Researcher: The target is a gamma-glutamylcyclotransferase AIG2-like domain-containing protein from Methylomonas, possibly just one domain of it.

Target sequence: MPETNLPLFVYGSLRSDCGPAHQDFLSAATALGPASLTGALYDVGRYPAAVIGDAMYLIHGELYDLRGDTDLLACLDAYEECSAEFPEPREYRREIVEVTQNQRIRPAWAYLYNRPTQGLPRIESGDYRQYLTC

Starting minibinder: MRISERAYEEIRRSIREALRLMFIYKERPRDREVIREMEDILDRLERQVEALPKNKERRVRKLVYVAKFLIRKIKRALDRVLRYEE

In silico complex, binder last:
């Protein structure tokens, strides 16, 4: 199976300095630097949720090269509880999104929120790391 | 109810080691030292998962899910090694 070696865009607990999961899963991945995703970021209570489609805001995150490690990607799916063993509907889904890095658009994997956001506080800055420090 | 911080850190370390070994295994699937290390980490993960109490703490539950996934992947990899050696 030809698997595209797309980078992973992280904006929440997997982002650097945003929790222990970064060290657990991404310490061996190659950091490709900051990037952004057009969408809205919400606080779901102790973790963030990104949605796209009604593009109005900027979500700040980071790109990581997973070096073609399909087992790592599958473990991330299990960690995000969106692998096949979890019942539907799932809270997150993994999709290919268009991110902006250094004024260029590139495709990346991202974990997007799969539930309604009505009533959730929006993270106005779009920056979860900054949000954790406020 | 809560696991010790030591047990939590130990399973995190085992998960990282298992991921590292699986990556190396894909590069060198017949390297006997890698296979030995995979057998050791499989035993460790199985014992760690069995020893953990039933726990509703989210951080522990998520790691148990990941550990169980890795256990299955490592078992499949080791089973393939045995078939090739026959």
């Amino acid at each position: 199976m030809p698997e595209t070696n797309l980078p992973l865009f992280v904006y929440g607990s997997l982002r650097s300095d945003c929790g222990p999961a970064h060290q657990d899963f991404l310490s061996a991945a190659t950091a490709l630097g900051p990037a952004s995703l057009t969408g809205a970021l919400y606080d779901v209570g102790r973790y963030p949720a990104a949605v796209i489609g009604d593009a109005m805001y900027l979500i700040h995150g980071e790109l990581y090269d997973l070096r073609g490690d399909t087992d790592l990607l599958a473990c991330l799916d299990a960690y995000e509880e969106c692998s096949a063993e979890f019942p539907e509907p799932r809270e997150y889904r993994r999709e290919i999104v268009e991110v902006t890095q250094n004024q260029r658009i590139r495709p990346a994997w991202a974990y997007l929120y799969n539930r309604p956001t009505q009533g959730l506080p929006r993270i106005e800055s779009g920056d979860y790391r900054q949000y954790l420090t406020c | 109810m809560r696991i010790s911080e030591r047990a939590y850190e130990e399973i995190r370390r085992s998960i990282r080691e298992a991921l590292r070994l699986m990556f190396i295994y894909k590069e060198r699937p017949r390297d006997r030292e890698v296979i030995r290390e995979m057998e050791d980490i499989l035993d460790r993960l199985e014992r760690q998962v069995e020893a953990l109490p039933k726990n509703k703490e989210r951080r522990v539950r998520k790691l148990v899910y990941v550990a169980k996934f890795l256990i299955r992947k490592i078992k499949r990899a080791l089973d393939r090694v045995l078939r090739y050696e026959e």

Where do they meet?

Modeller: Binder helices 1 and 3 cover a hydrophobic target patch of F25, L72, C75, A78 and Y79, edged by the acidic D24, D69, D71, E80 and E81. All structures and binding effects here are computed, not measured, and may be mistaken.

Researcher: Binder K62 touches target Y79 and hydrogen-bonds to its backbone, while K73 pairs with target D71. What do K62R and K73R do in helix 3?

Modeller: The model rates this variant more likely to bind, so it becomes the working design. Both arginines keep those contacts; R62 adds a salt bridge to target E80, and R73 rests against D71. Their broad charged groups probably suit the acidic rim.

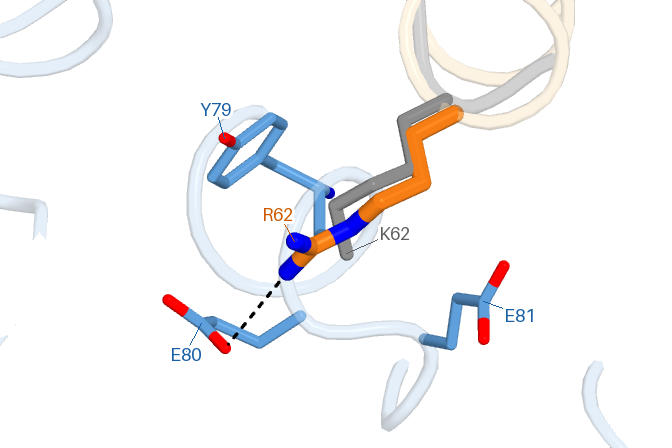
K62R beside target Y79, E80 and E81, with the old side chain gray, the new orange and target residues blue. Here and below, any dashes link polar atoms that lie close in one sampled model; only those that persist from model to model count as bonds in the text.

Researcher: And I15Y with L63W? I15, in helix 1, grazes target F25; L63, in helix 3, touches target Y79.

Modeller: Predicted binding becomes far less likely. Both rings reach target F25, but binder L19 and V66 lose it, suggesting that the added bulk displaces existing packing.

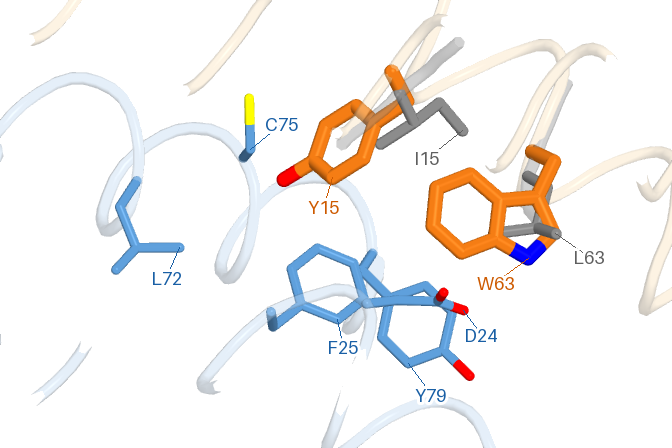
L63W and I15Y near target D24, F25, C75 and Y79.

Researcher: What about F23W and R62N? F23, in helix 1, lies against target R67 and D69; R62 holds target Y79 and E80.

Modeller: That variant is less likely to bind, by the model. W23 keeps only D69, and N62 only Y79. Losing the E80 salt bridge may contribute.

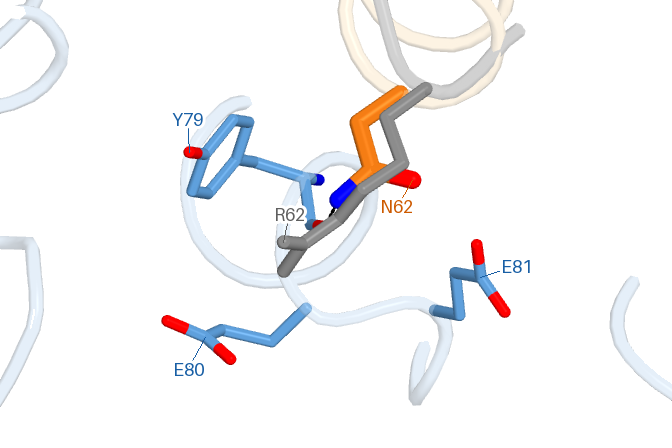
R62N beside target Y79, E80 and E81.

Researcher: Binder R12, in helix 1, pairs with target D24, as R73 does with D71. What follows from R12K and R73K?

Modeller: The model makes binding far less likely. Both salt bridges survive, but K73 packs less, and binder Y65 and F69 lose target A78. These modest changes don't fully explain the drop.

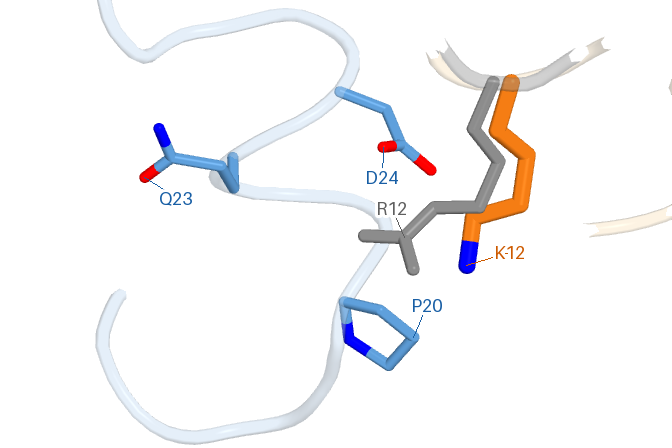
R12K near target P20, Q23 and D24.

Researcher: Suppose R73K comes with R58K instead? R58, in helix 3, touches target Y47 and pairs with E91.

Modeller: Binding is predicted to be less likely. K58 keeps E91 and hydrogen-bonds to Y47. The same packing on target D71 and A78 disappears, which casts suspicion on the shared R73K without isolating it.

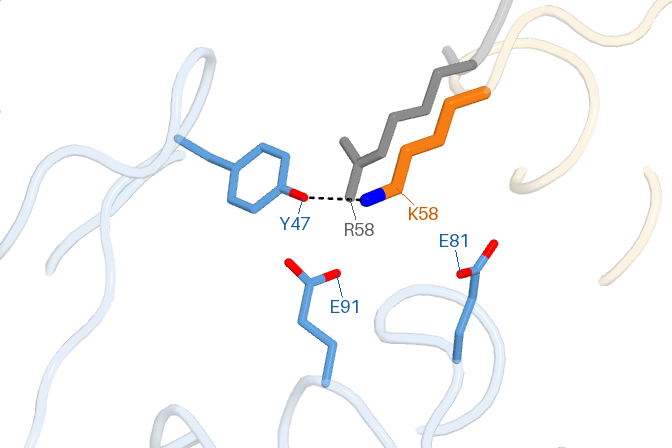
R58K beside target Y47, E81 and E91.

Researcher: How about L63M and Y65N in helix 3? L63 touches target Y79; Y65 touches target A78 and F86 and hydrogen-bonds to S83.

Modeller: This variant is more likely to bind, by the model, and both swaps enter the working design. M63 spans target D24, F25 and Y79, while N65 keeps its packing and trades S83 for a hydrogen bond to E81. Flexible methionine may fill the patch without crowding, though either swap could be responsible.

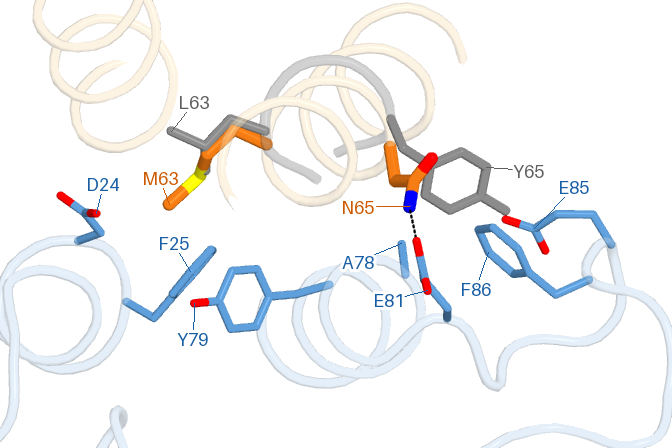
Y65N and L63M among target D24, F25, A78, Y79, E81 and F86.

Researcher: What of F23L with R61E? F23 meets target R67 and D69; R61, in helix 3, pairs with target E81.

Modeller: By the model, it is far less likely to bind. No reliable pose emerges, so new contacts are unknown, but repulsion between binder E61 and target E81 is plausible.

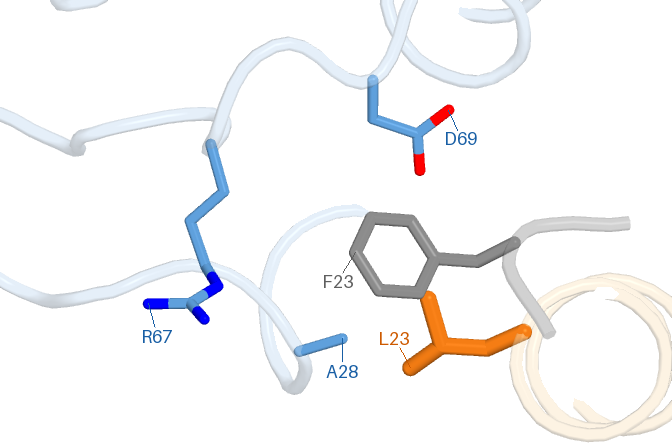
F23L near target A28, R67 and D69.

Researcher: And R12D with V66Y? R12 touches target P20 and pairs with D24; V66, in helix 3, sits on target F25, C75 and Y79.

Modeller: The predicted chance of binding falls sharply, and the binder's placement becomes uncertain. Aspartate probably repels D24, and tyrosine may be too large for valine's space.

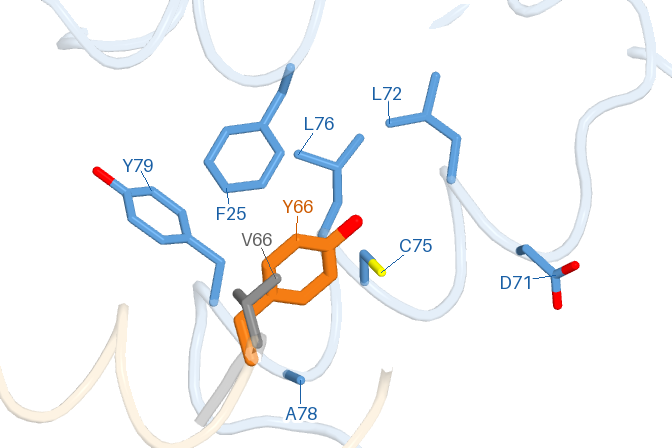
V66Y, laid onto the earlier design's pose, among target F25, C75, A78 and Y79.

Researcher: L19, in helix 1, contacts target F25, L72 and C75, and R61 pairs with target E81. What happens with L19H and R61H?

Modeller: Binding looks far less likely to the model. H19 keeps only L72 and hydrogen-bonds to target D69, which binder F23 and K26 lose. H61 has just a hydrogen bond to E81. Lost hydrophobic cover and lost charge could both matter.

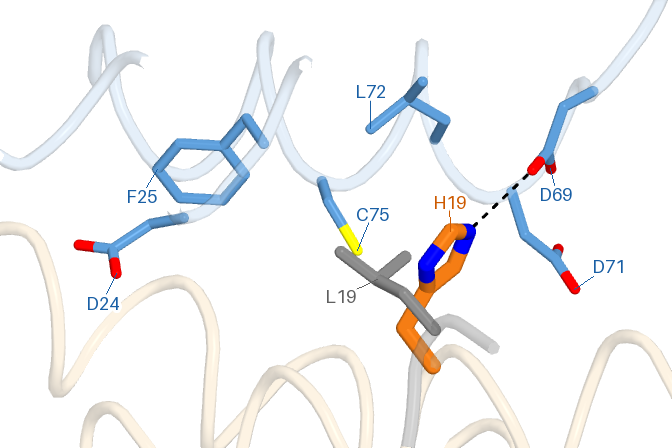
L19H near target F25, D69, L72 and C75.

Researcher: What about R61K, at that same salt bridge, with M63F, where methionine spans target D24, F25 and Y79?

Modeller: The model finds it less likely to bind. Both positions keep their partners, though binder N65 loses target A78. The contacts offer little explanation.

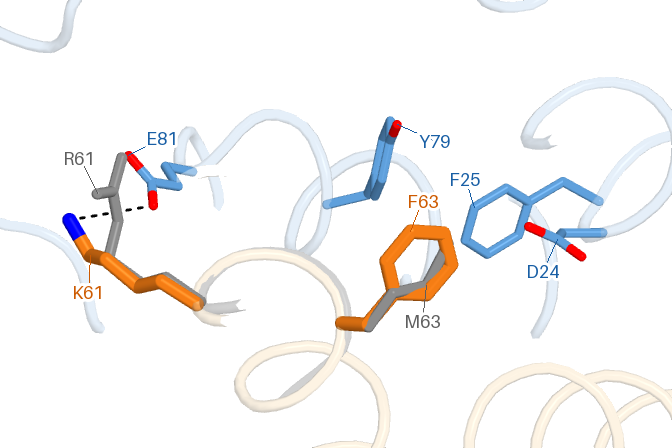
M63F and R61K beside target D24, F25, Y79 and E81.

Researcher: And F23I with R62W? The old residues meet target R67 and D69, and Y79 and E80, respectively.

Modeller: This pair leaves binding far less likely in the model. I23 only grazes D69. W62 lies against target Y47, Y79 and E81 but loses the salt bridge and backbone hydrogen bond, which extra packing may not replace.

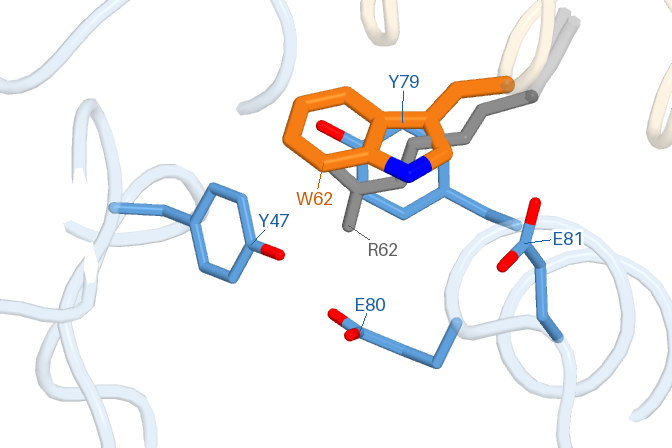
R62W among target Y47, Y79, E80 and E81.

Researcher: M22, in helix 1, brushes target D71, and V66 sits on the hydrophobic patch. How do M22K and V66E fare?

Modeller: The variant is far less likely to bind, by the model, which cannot place it with confidence. Burying glutamate's charge against that patch is the probable cost.

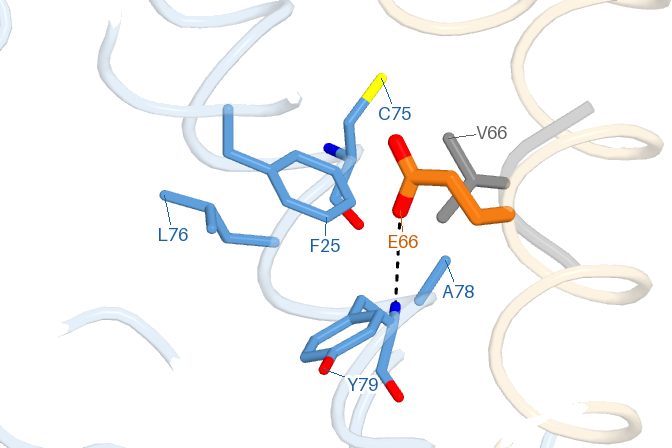
V66E near target F25, C75, A78 and Y79.

Researcher: What about K26F and R58Y? K26, in helix 1, pairs with target D69 and D71; R58 touches target Y47.

Modeller: Predicted binding is about as likely as before, so the working design stays. F26 makes no lasting contact, while Y58 keeps Y47. New contacts from binder R72 and R73 to target E85 and D71 may compensate.

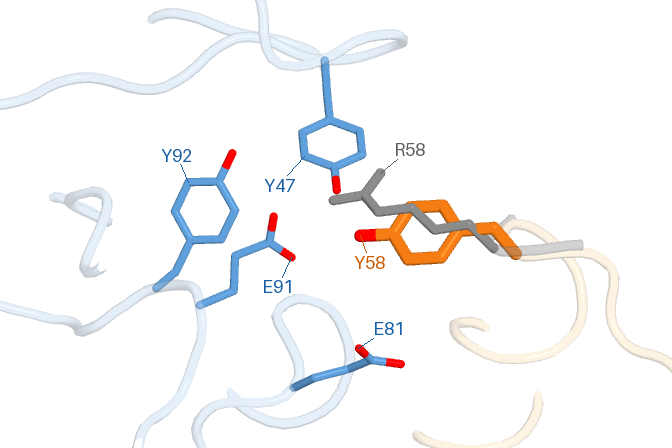
R58Y beside target Y47, E81, E91 and Y92.

Researcher: And F23W with R62K, where F23 meets target R67 and D69 and R62 holds target Y79 and E80?

Modeller: The modelled likelihood of binding hardly changes, and neither swap is kept. W23 retains both partners; K62 loses the backbone hydrogen bond but keeps the E80 salt bridge. Given the asparagine and tryptophan variants, positive charge seems useful at 62.

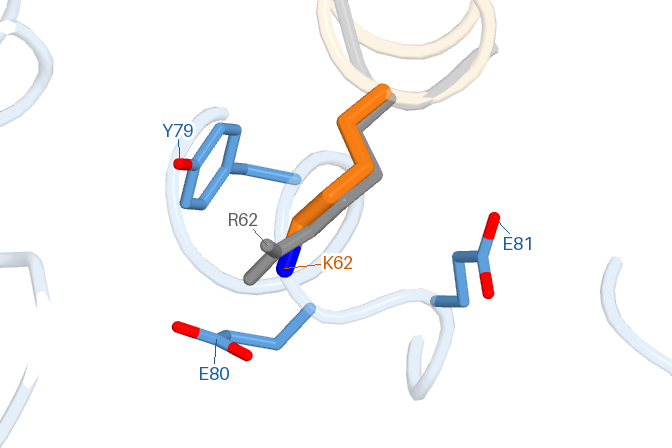
R62K beside target Y79, E80 and E81.

Researcher: Suppose F23W, facing target R67 and D69, comes with M22L, where methionine brushes target D71?

Modeller: Binding becomes more likely, by the model, and the working design takes both. L22 settles against D71, and W23 touches only D69. Binder R72 gains target E85 and R73 packs against D71, though L19 loses target F25. Leucine's closer fit may help, but no variant isolates it.

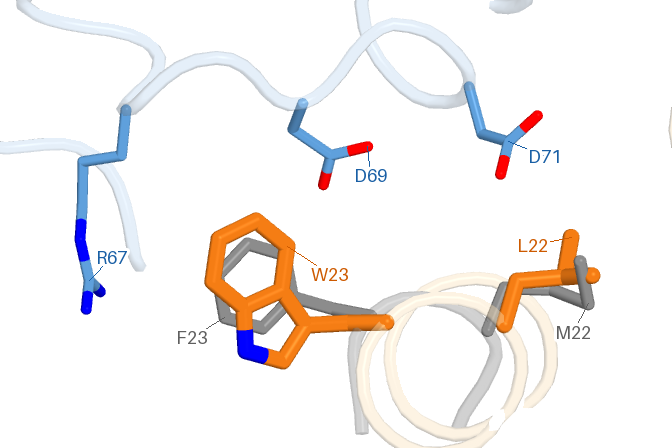
F23W and M22L near target R67, D69 and D71.

Researcher: What about E10Q in helix 1 and D79E in helix 3? Neither old residue steadily touches the target.

Modeller: The model sees binding as about equally likely, so neither is carried forward. The new side chains also lack steady contacts, which probably explains it.

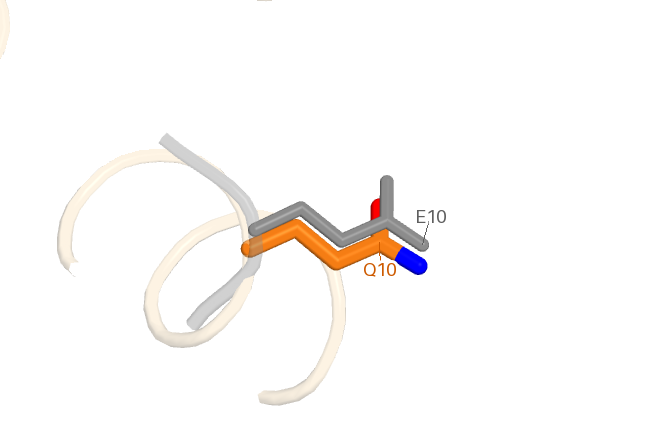
E10Q, with no target residue close enough to draw.

Researcher: Which design is best overall?

Modeller: The one carrying M22L, F23W, K62R, L63M, Y65N and K73R. By the model, it is far more likely to bind than the start, with a confidently predicted interface.

Its sequence: MRISERAYEEIRRSIREALRLLWIYKERPRDREVIREMEDILDRLERQVEALPKNKERRVRRMVNVAKFLIRRIKRALDRVLRYEE

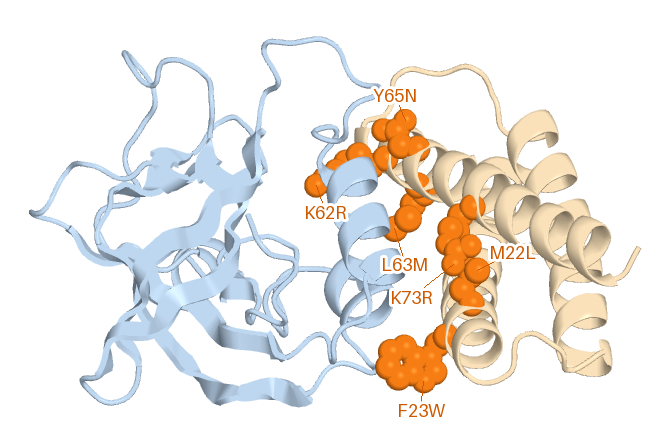
The final complex, with the target pale blue, the binder pale orange and changed side chains as orange spheres.

Researcher: What does this target want from a binder?

Modeller: The predictions favor moderately sized hydrophobic side chains over the central patch: binder L19, M63 and V66, supported by F69 and L70. At the edges, binder L22 and W23 rest on target D71 and D69, and polar N65 bonds to target E81.

They also favor positive charge along the acidic rim: binder R12 and R16 at target D24, R61 at E81, R62 at E80, R72 at E85 and R73 at D71. They disfavor acids at binder 12 and 61, uncharged residues at 62, polar residues at 19 or 66, and bulky rings at 15, 63 or 66. Because the swaps come in pairs, each single-position preference remains an inference.